# A nanobody against ribosome-binding factor A, one mutant at a time

This site on ribosome-binding factor A from *Thermosulfidibacter takaii* posed a mixed chemical problem. A helix rich in charged side chains lay beside exposed hydrophobic residues, a loop and the edge of a strand. A binder had to cover the greasy parts without leaving nearby charges and backbone groups stranded from both water and a partner.

Target sequence: MMKGYKRTDRLAELIREEIADILISGSVKDLDIGFVTITRVKVSADLSFADVYFSVLDGSWDYTKQQLEMHRVEIQSYIGRDLRLKRLPKLRFFEDRSLEHVERIETLLKRIKDEEECS

Starting nanobody: QVQLQESGGGLVQAGGSLRLSCAASERNSRIYVMGWFRQAPGREREFLAQIRLIDGSTYYAESVKDRTTISRDNAKNTVYLEMNNLNADDTGIYFCAAVALSLGRGREQTVYWGQGTQVTVSS

Folding the sequences together gives this model.
């Protein structure tokens, strides 16, 4: 693949990595989340918005979204500092329930495989 | 990458208790949350309990919170699940899970699962 990597795609990748770091570091005081992953980030062409997609395993979809939204400004502050951005895209948080469906299918396939191997 | 090893499963009498252990090993990764799920045949995997490793905060599924405790030993990177007053509906495979961030290039969040340990509750 030629380098067709857009600037917004690179920024989106960096933001995803940075949010993941923030989640594990405890840098955002009082951010109350658990089994959360950031599945993707999309940055608008004008760099005004970063759409952050998250998934949960503990069923805490509404609570997790609330926690992320409540701490949005602090999360943005860490992103801007760590990435040395002069203009911070505004974060918008969206549920990504696609992993919930994939996990269920994978569990069913594992059970079928285990039953075949036992026979 | 992360490897999870459950132990402590087996046959338990109704009314009894279980105590499961999950030992984690990390290579170029940092776990930030560990927890327990279970699955009975033909049913979807059910969340039970979780613990954040940075501050020890816990969260429990409502259906089991009155008889379940999750705890950890930070020195050994091990979490424990205790559940009391077992009944036949508690029979199933119990899985340890973790979410970790790779520390190398491309810092990826990954969900890791143990292979599971069977718990069978007999009357």
């Amino acid at each position: 693949m030629m380098k067709g990597y857009k600037r917004t795609d690179r920024l989106a990748e960096l933001i995803r990595e940075e949010i993941a770091d923030i989640l594990i570091s405890g840098s955002v005081k009082d951010l109350d989340i658990g089994f959360v992953t950031i599945t993707r980030v999309k940055v608008s062409a004008d760099l005004s918005f970063a759409d952050v997609y998250f998934s949960v395993l503990d069923g805490s979809w509404d609570y997790t979204k609330q926690q992320l939204e409540m701490h949005r400004v602090e999360i943005q502050s860490y992103i801007g500092r760590d990435l040395r951005l002069k203009r911070l895209p505004k974060l918008r948080f969206f549920e990504d329930r696609s992993l919930e469906h994939v996990e269920r299918i994978e569990t069913l396939l594992k059970r079928i495989k285990d039953e075949e191997e036992c026979s | 990458q992360v490897q999870l090893q459950e132990s402590g499963g087996g046959l338990v009498q109704a009314g009894g208790s279980l105590r499961l252990s999950c030992a984690a090993s990390e290579r170029n990764s940092r776990i930030y949350v560990m927890g327990w799920f279970r699955q009975a045949p033909g049913r979807e995997r059910e969340f039970l309990a979780q613990i954040r490793l940075i501050d020890g905060s816990t969260y429990y599924a409502e259906s089991v919170k009155d008889r379940t405790t999750i705890s950890r030993d930070n020195a050994k990177n091990t979490v424990y699940l205790e559940m009391n007053n077992l009944n036949a509906d508690d029979t199933g495979i119990y899985f340890c899970a973790a979410v970790a961030l790779s520390l190398g290039r491309g810092r990826e969040q990954t969900v890791y699962w143990g292979q599971g340990t069977q718990v069978t509750v007999s009357s």

All structures and binding effects described here were computed, and none was measured. Residues are numbered sequentially along each chain, not by an antibody scheme.

At the start, the nanobody gathered Val33, Phe37, Gln50, Ala97 and Val99 around the target's Phe35. Its third binding loop, CDR3, ran along the charged helix, while CDR2 reached the target's loop near Asp32. Each mutant was built on the current lead, the best design so far, and compared with it.

## 1. Isoleucine 54 to leucine and arginine 107 to leucine

Changing isoleucine 54 in CDR2 and arginine 107 in CDR3 to leucine was predicted to destabilize the complex severely. Arg107 had packed against the target's Glu17 and formed a salt bridge with Asp21, whereas leucine could only rest against Asp21. Leu54 gave up packing on the target's Ser25. The binder shifted, and its Arg30 and Leu101 lost contact with the target's Ile24 and Ala20, respectively. Putting a hydrocarbon beside an acid was a plausible cost, though this pair alone could not establish it.

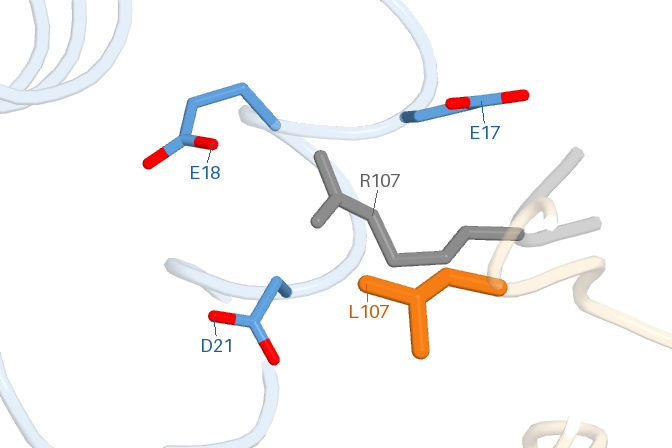
Arginine 107 to leucine near the target's Glu17, Glu18 and Asp21, with the old side chain gray, the new one orange and target residues blue. Throughout, dashed lines are the polar contacts of just the one model drawn; the text counts only contacts that most of the models share.

## 2. Isoleucine 54 to leucine

On its own, isoleucine 54 to leucine was predicted to be harmless, though no improvement. Packing on the target's Ser25 gave way to glancing contact with Ile24, Ser25 and Gly26. This pointed to the loss of Arg107 as the main problem in the previous mutant. The starting design remained the current lead.

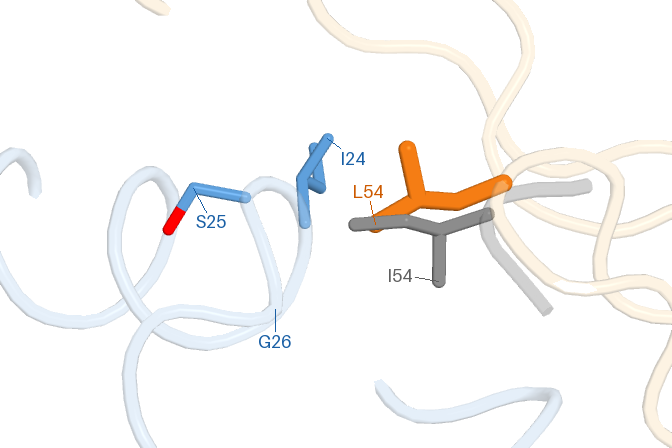
Isoleucine 54 to leucine beside the target's Ile24, Ser25 and Gly26.

## 3. Glycine 35 to isoleucine

Mutating glycine 35 in CDR1 to isoleucine gave a far poorer predicted binder. The glycine had only brushed the target's Phe35, and the mutant could not be placed reliably on the target. Glycine has no side chain, so it may have been leaving room that the aromatic ring needed.

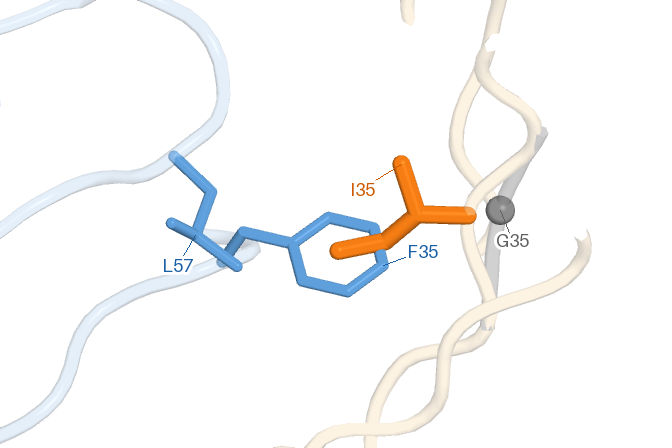
Glycine 35 to isoleucine, overlaid on the earlier design's pose, with the target's Phe35 and Leu57.

## 4. Arginine 52 to phenylalanine

Arginine 52 to phenylalanine, in CDR2, was predicted to be highly damaging. The arginine had hydrogen-bonded to the target's backbone at Leu31 and Ile33 and paired with Asp32. A phenyl ring offers neither hydrogen-bond donors nor charge, which probably explained why no dependable binding arrangement emerged.

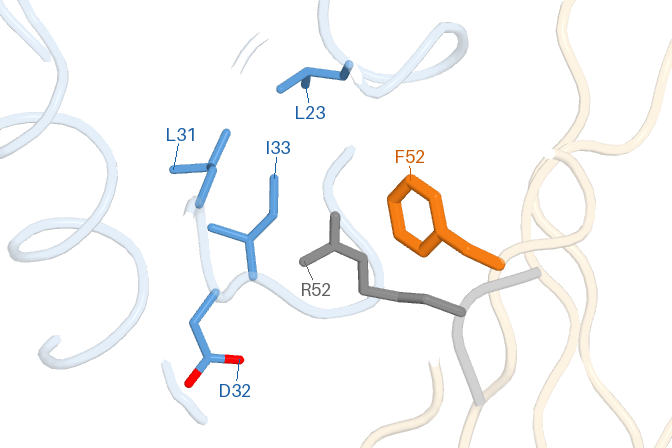
Arginine 52 to phenylalanine near the target's Leu23, Leu31, Asp32 and Ile33.

## 5. Serine 57 to lysine and glutamate 108 to arginine

Together, serine 57 to lysine in CDR2 and glutamate 108 to arginine in CDR3 were predicted to stabilize the complex. Ser57 had made no lasting contact, but lysine reached the target's Asp32 for a salt bridge. Arg108 traded a salt bridge with the target's Arg16 for an apparently unfavorable meeting of like charges, while neighboring Arg107 gained a backbone hydrogen bond with the target's Glu17.

Added positive charge may have suited this largely acidic surface, but neither mutation could be credited separately. Both were carried forward in the new current lead.

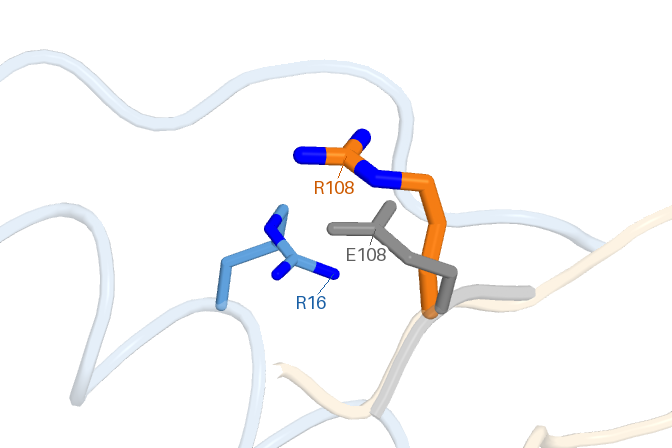
Glutamate 108 to arginine beside the target's Arg16.

## 6. Glutamine 50 to asparagine and arginine 52 to leucine

The CDR2 mutant combining glutamine 50 to asparagine with arginine 52 to leucine was far inferior by the score. Gln50 had packed on the target's Phe35, and Arg52 had held the backbone of Leu31 and Ile33. With one side chain shortened and the other made nonpolar, the modelled placement became uncertain. Losing Arg52 might have sufficed, as in mutant 4, so the effect of Asn50 remained unknown.

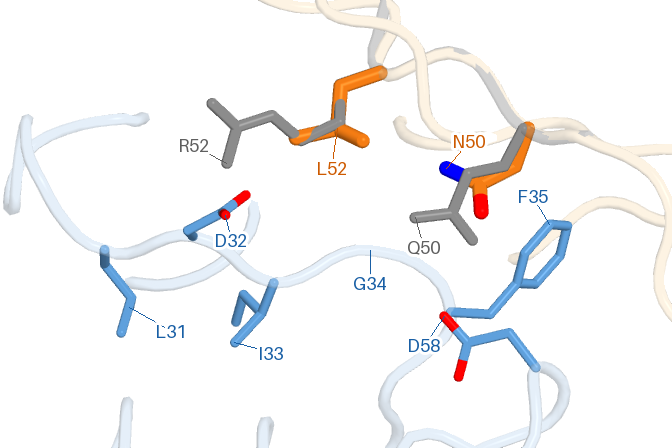
Glutamine 50 to asparagine and arginine 52 to leucine, overlaid on the earlier design's pose, with the target's Leu31 through Phe35 and Asp58.

## 7. Tyrosine 32 to leucine

Replacing tyrosine 32 in CDR1 with leucine was predicted to be very harmful. Both side chains packed on the target's Ile24, but only tyrosine hydrogen-bonded to the backbone of Val36. That bond was the visible loss, although one substitution could not show whether it or leucine's branched shape mattered more.

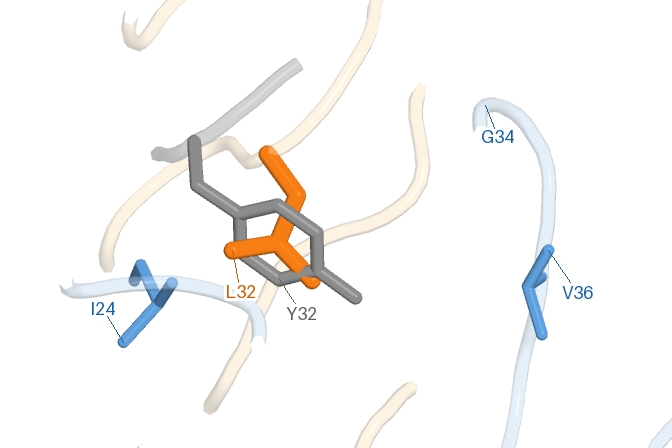
Tyrosine 32 to leucine near the target's Ile24, Gly34 and Val36.

## 8. Valine 33 to tyrosine

Valine 33 to tyrosine, also in CDR1, was predicted to destabilize the complex greatly. Valine had packed on the target's Gly34 and Phe35. Tyrosine kept the Phe35 contact and hydrogen-bonded to the backbone of Leu23, while the binder's Gln50 and Gln109 gained packing. However, Arg52 lost both its bonds to the target's backbone, and Arg30 left the target's Ile24. The larger ring seemed to win its contacts by displacing more valuable ones.

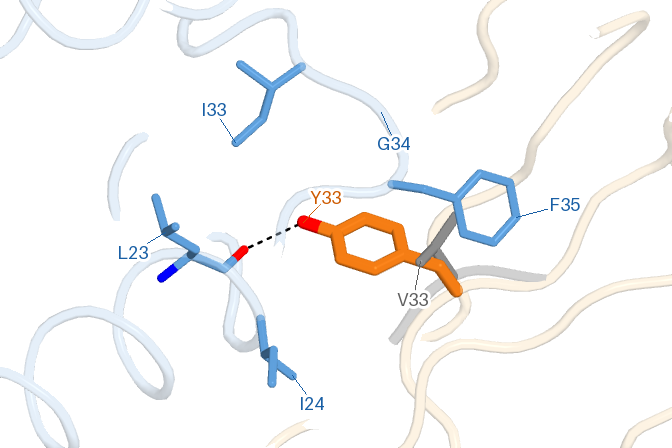
Valine 33 to tyrosine among the target's Leu23, Ile24, Ile33, Gly34 and Phe35.

## 9. Glycine 35 to aspartate

With glycine 35 changed to aspartate, the nanobody was a much poorer predicted binder. The light touch on the target's Phe35 gave way to a complex with no trustworthy placement. Since a hydrophobic and a charged replacement had fared similarly, lack of space was the simplest inference.

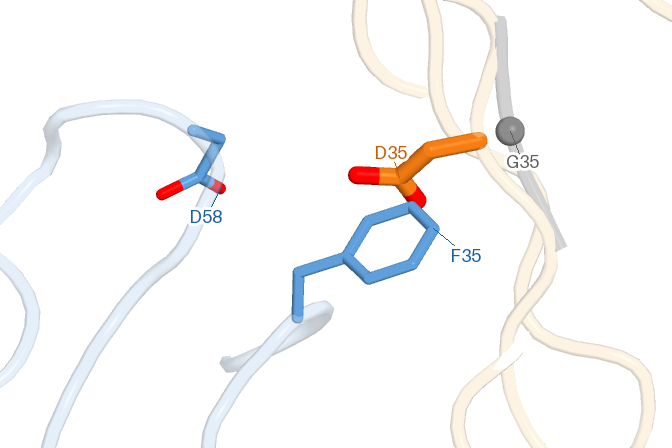
Glycine 35 to aspartate, overlaid on the earlier design's pose, with the target's Phe35 and Asp58.

## 10. Alanine 98 to histidine

Alanine 98 to histidine, in CDR3, was predicted to be harmful. Either residue only grazed the target's Phe35, so the extra bulk bought no packing. Further along the loop, Arg107 lost its backbone hydrogen bond with the target's Glu17, perhaps reflecting a disturbed loop shape.

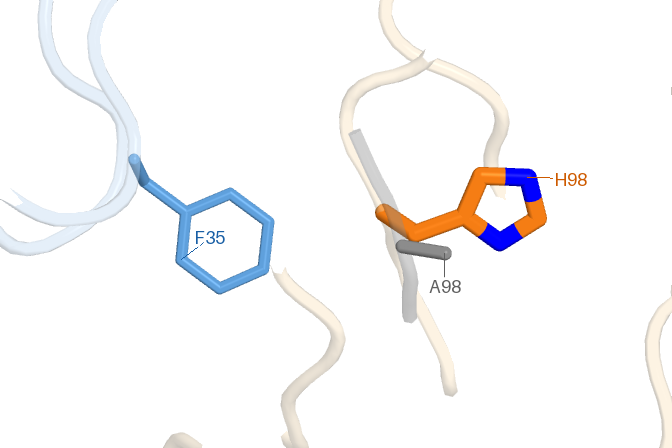
Alanine 98 to histidine near the target's Phe35.

## 11. Arginine 52 to lysine and arginine 107 to asparagine

Pairing arginine 52 to lysine with arginine 107 to asparagine proved inferior by the score. Lys52 kept the charge but lost the hydrogen bonds to the target's Leu31 and Ile33, consistent with a need for arginine's broad, multi-donor tip. Asn107 retained a backbone hydrogen bond with the target's Arg16 but lost the contacts with Glu17 and the salt bridges with Glu18 and Asp21. Either mutation could have contributed.

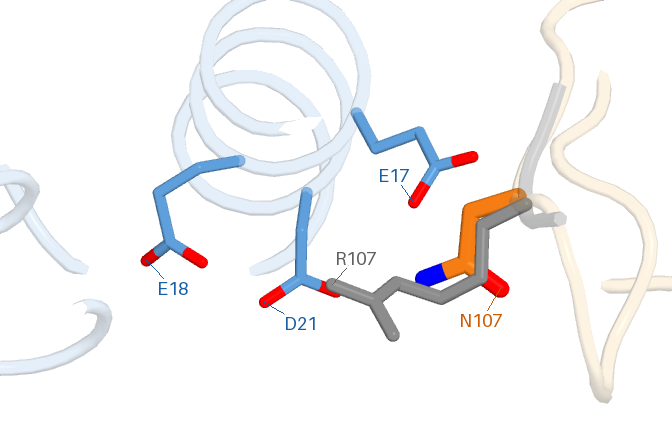
Arginine 107 to asparagine near the target's Glu17, Glu18 and Asp21.

## 12. Tyrosine 32 to glycine

Changing tyrosine 32 to glycine was predicted to be advantageous. Glycine made only faint contact with the target's Ile24 and lost the bond to Val36. Elsewhere, the binder's Phe47 gained packing on the target's Phe35, and Arg107 lost its backbone bond with Glu17.

The tyrosine hydrogen bond was therefore dispensable, and its loss alone could not explain mutant 7. Glycine may have let CDR1 settle in a way that leucine prevented, but the contacts left this unresolved. Gly32 joined Lys57 and Arg108 in the current lead.

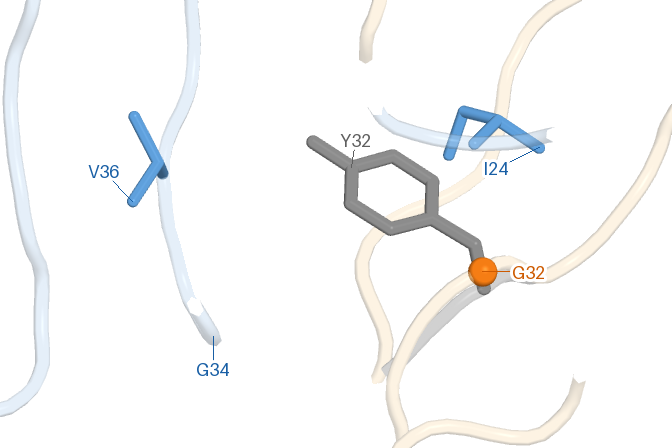
Tyrosine 32 to glycine near the target's Ile24, Gly34 and Val36.

## 13. Arginine 30 to aspartate and leucine 101 to phenylalanine

Arginine 30 to aspartate in CDR1, with leucine 101 to phenylalanine in CDR3, was predicted to be severely damaging. Asp30 lost the packing on the target's Ile24, while Phe101 covered Ala20, Asp21 and Ile24 as leucine had. The binder's Gln50 gained a backbone bond to the target's Phe35, but Arg52 lost its bond to Ile33, Lys57 its bridge to Asp32, and Val99 its contact with Thr37. Reversed charge, added bulk or both might have unsettled the interface.

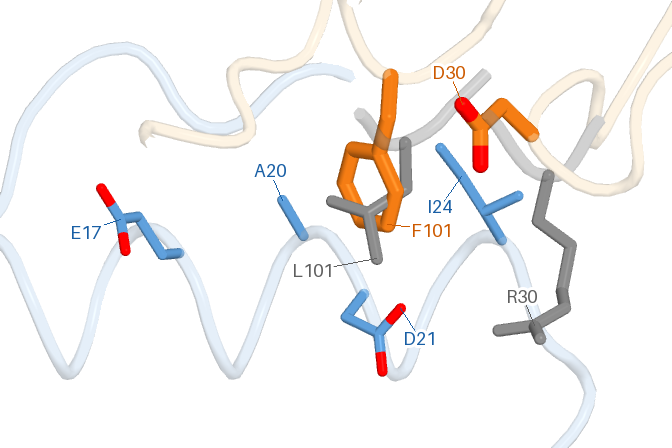
Leucine 101 to phenylalanine and arginine 30 to aspartate, with the target's Glu17, Ala20, Asp21 and Ile24.

## 14. Isoleucine 54 to leucine

In this newer background, isoleucine 54 to leucine was again predicted to be tolerated, without gain. Slight contacts with the target's Ile24 and Ser25 became packing on Gly26, and the binder's Val99 lost touch with Thr37. The site seemed indifferent between the two isomers, and isoleucine stayed.

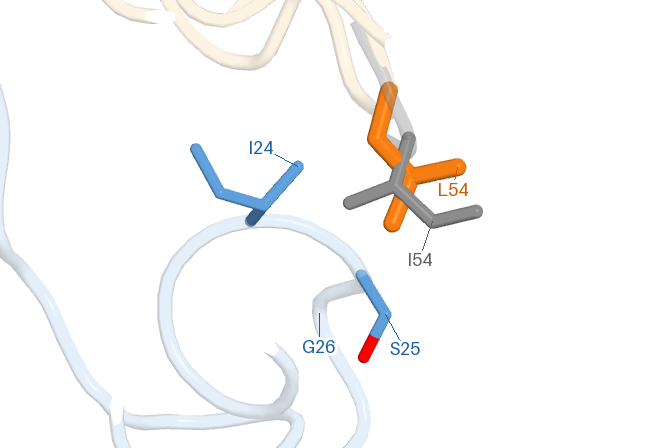
Isoleucine 54 to leucine beside the target's Ile24, Ser25 and Gly26.

## 15. Lysine 57 to glutamate and tyrosine 59 to histidine

Lysine 57 to glutamate plus tyrosine 59 to histidine, both in CDR2, left predicted binding about the same. His59 preserved tyrosine's packing and hydrogen bond with the target's Asp32, while Glu57 replaced a salt bridge to that residue with a like-charge encounter. Unless histidine compensated, the bridge was worth little, as is common for charge pairs exposed to water. Neither mutation was kept.

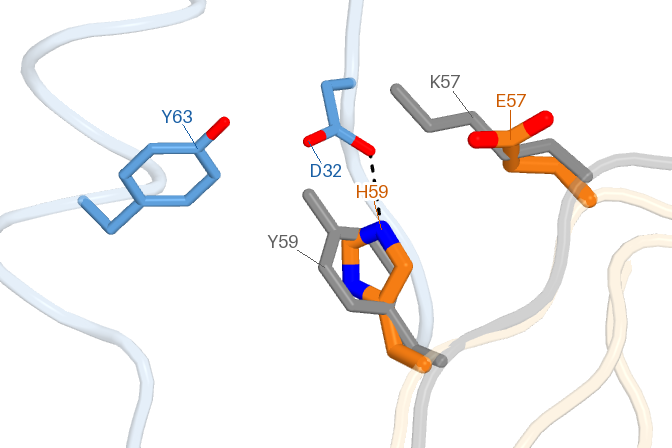
Tyrosine 59 to histidine and lysine 57 to glutamate, with the target's Asp32 and Tyr63.

## 16. Glycine 106 to serine

Glycine 106 to serine, in CDR3, was predicted to be harmless but no better. Glycine had skimmed the target's Glu17, and serine also brushed Glu13 and Arg16. The binder's Arg45 gained a salt bridge with the target's Glu103, and Arg107 recovered its backbone bond with Glu17. Extra contacts did not guarantee a better prediction, and the current lead stood.

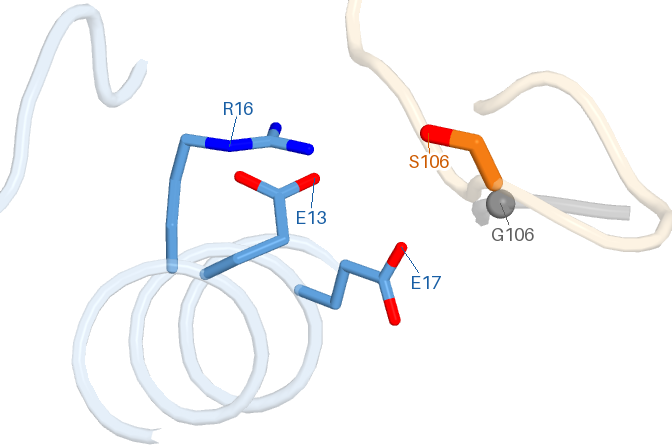
Glycine 106 to serine near the target's Glu13, Arg16 and Glu17.

## 17. Valine 33 to asparagine

Valine 33 to asparagine came out level by the score and was not retained. Asparagine still packed on the target's Phe35 and hydrogen-bonded to the backbone of Gly34. The binder's Gln50 and Tyr59 gained contacts along that target loop, while Ala97 lost its packing on Phe35. Set beside the tyrosine mutant, this suggested that size mattered more than polarity here.

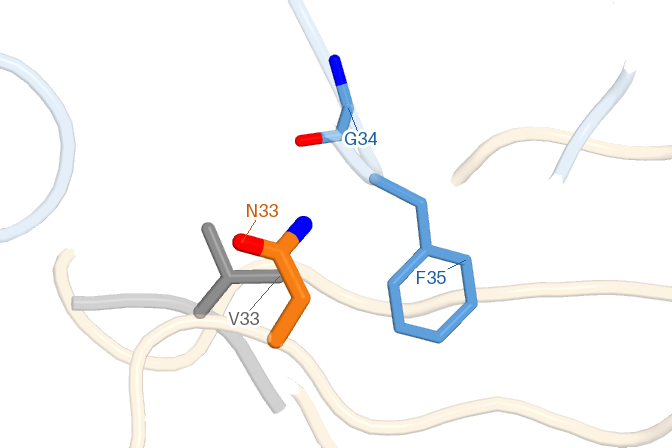
Valine 33 to asparagine beside the target's Gly34 and Phe35.

## 18. Valine 99 to leucine

Lengthening valine 99 in CDR3 to leucine was predicted to be helpful. Valine had packed on the target's Phe35 and Thr37, whereas leucine packed on Phe35 and Val36. Its additional reach probably fitted this hydrophobic patch better, even though the binder's Phe47 lost contact with Phe35. This mutant became the current lead.

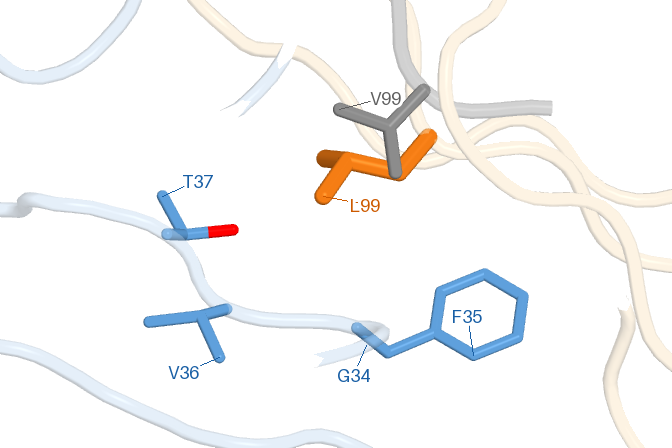
Valine 99 to leucine near the target's Gly34, Phe35, Val36 and Thr37.

## What the predictions favored at this site

The best design overall carried tyrosine 32 to glycine, serine 57 to lysine, valine 99 to leucine and glutamate 108 to arginine. It was a far better predicted binder than the start, with a confidently modelled interface.

Final nanobody: QVQLQESGGGLVQAGGSLRLSCAASERNSRIGVMGWFRQAPGREREFLAQIRLIDGKTYYAESVKDRTTISRDNAKNTVYLEMNNLNADDTGIYFCAALALSLGRGRRQTVYWGQGTQVTVSS

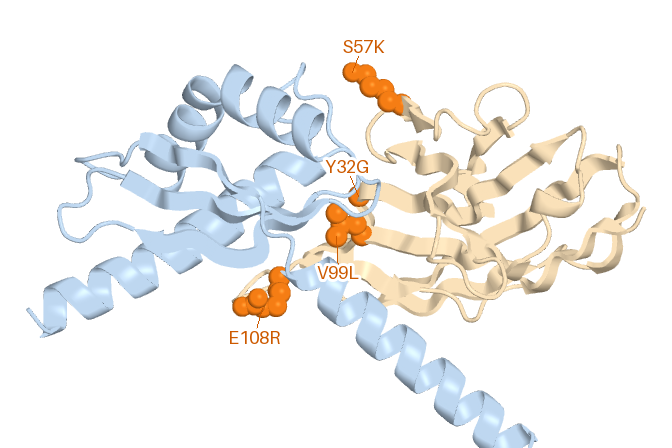
The final complex, with the target pale blue, the binder pale orange and side chains that differ from the start as orange spheres.

The predictions favored a close but uncrowded fit around the target's Phe35. On the binder, that meant glycine at 35, a compact residue at 33 and leucine at 99, alongside Phe37, Gln50 and Ala97. Glycine was also the best residue tried at 32.

Two binder arginines appeared to anchor the polar surroundings. Arg52 held the target's backbone at Leu31 and Ile33, and Arg107 engaged Glu17 and Asp21. The binder's Gln109 bonded to the target's backbone at Val36 and Ile38 but was never varied, while Arg30 and Leu101 covered Ile24. In the final model, Arg108 paired with the target's Glu13 despite its closeness to Arg16, and framework Glu44 and Arg45 met the target's Arg104 and Glu103. Binder positions 54, 57, 59 and 106 accepted the changes tried.

The predictions argued against filling the space at binder position 35, placing large rings at 33 or 98, using leucine at 32, and replacing either anchoring arginine.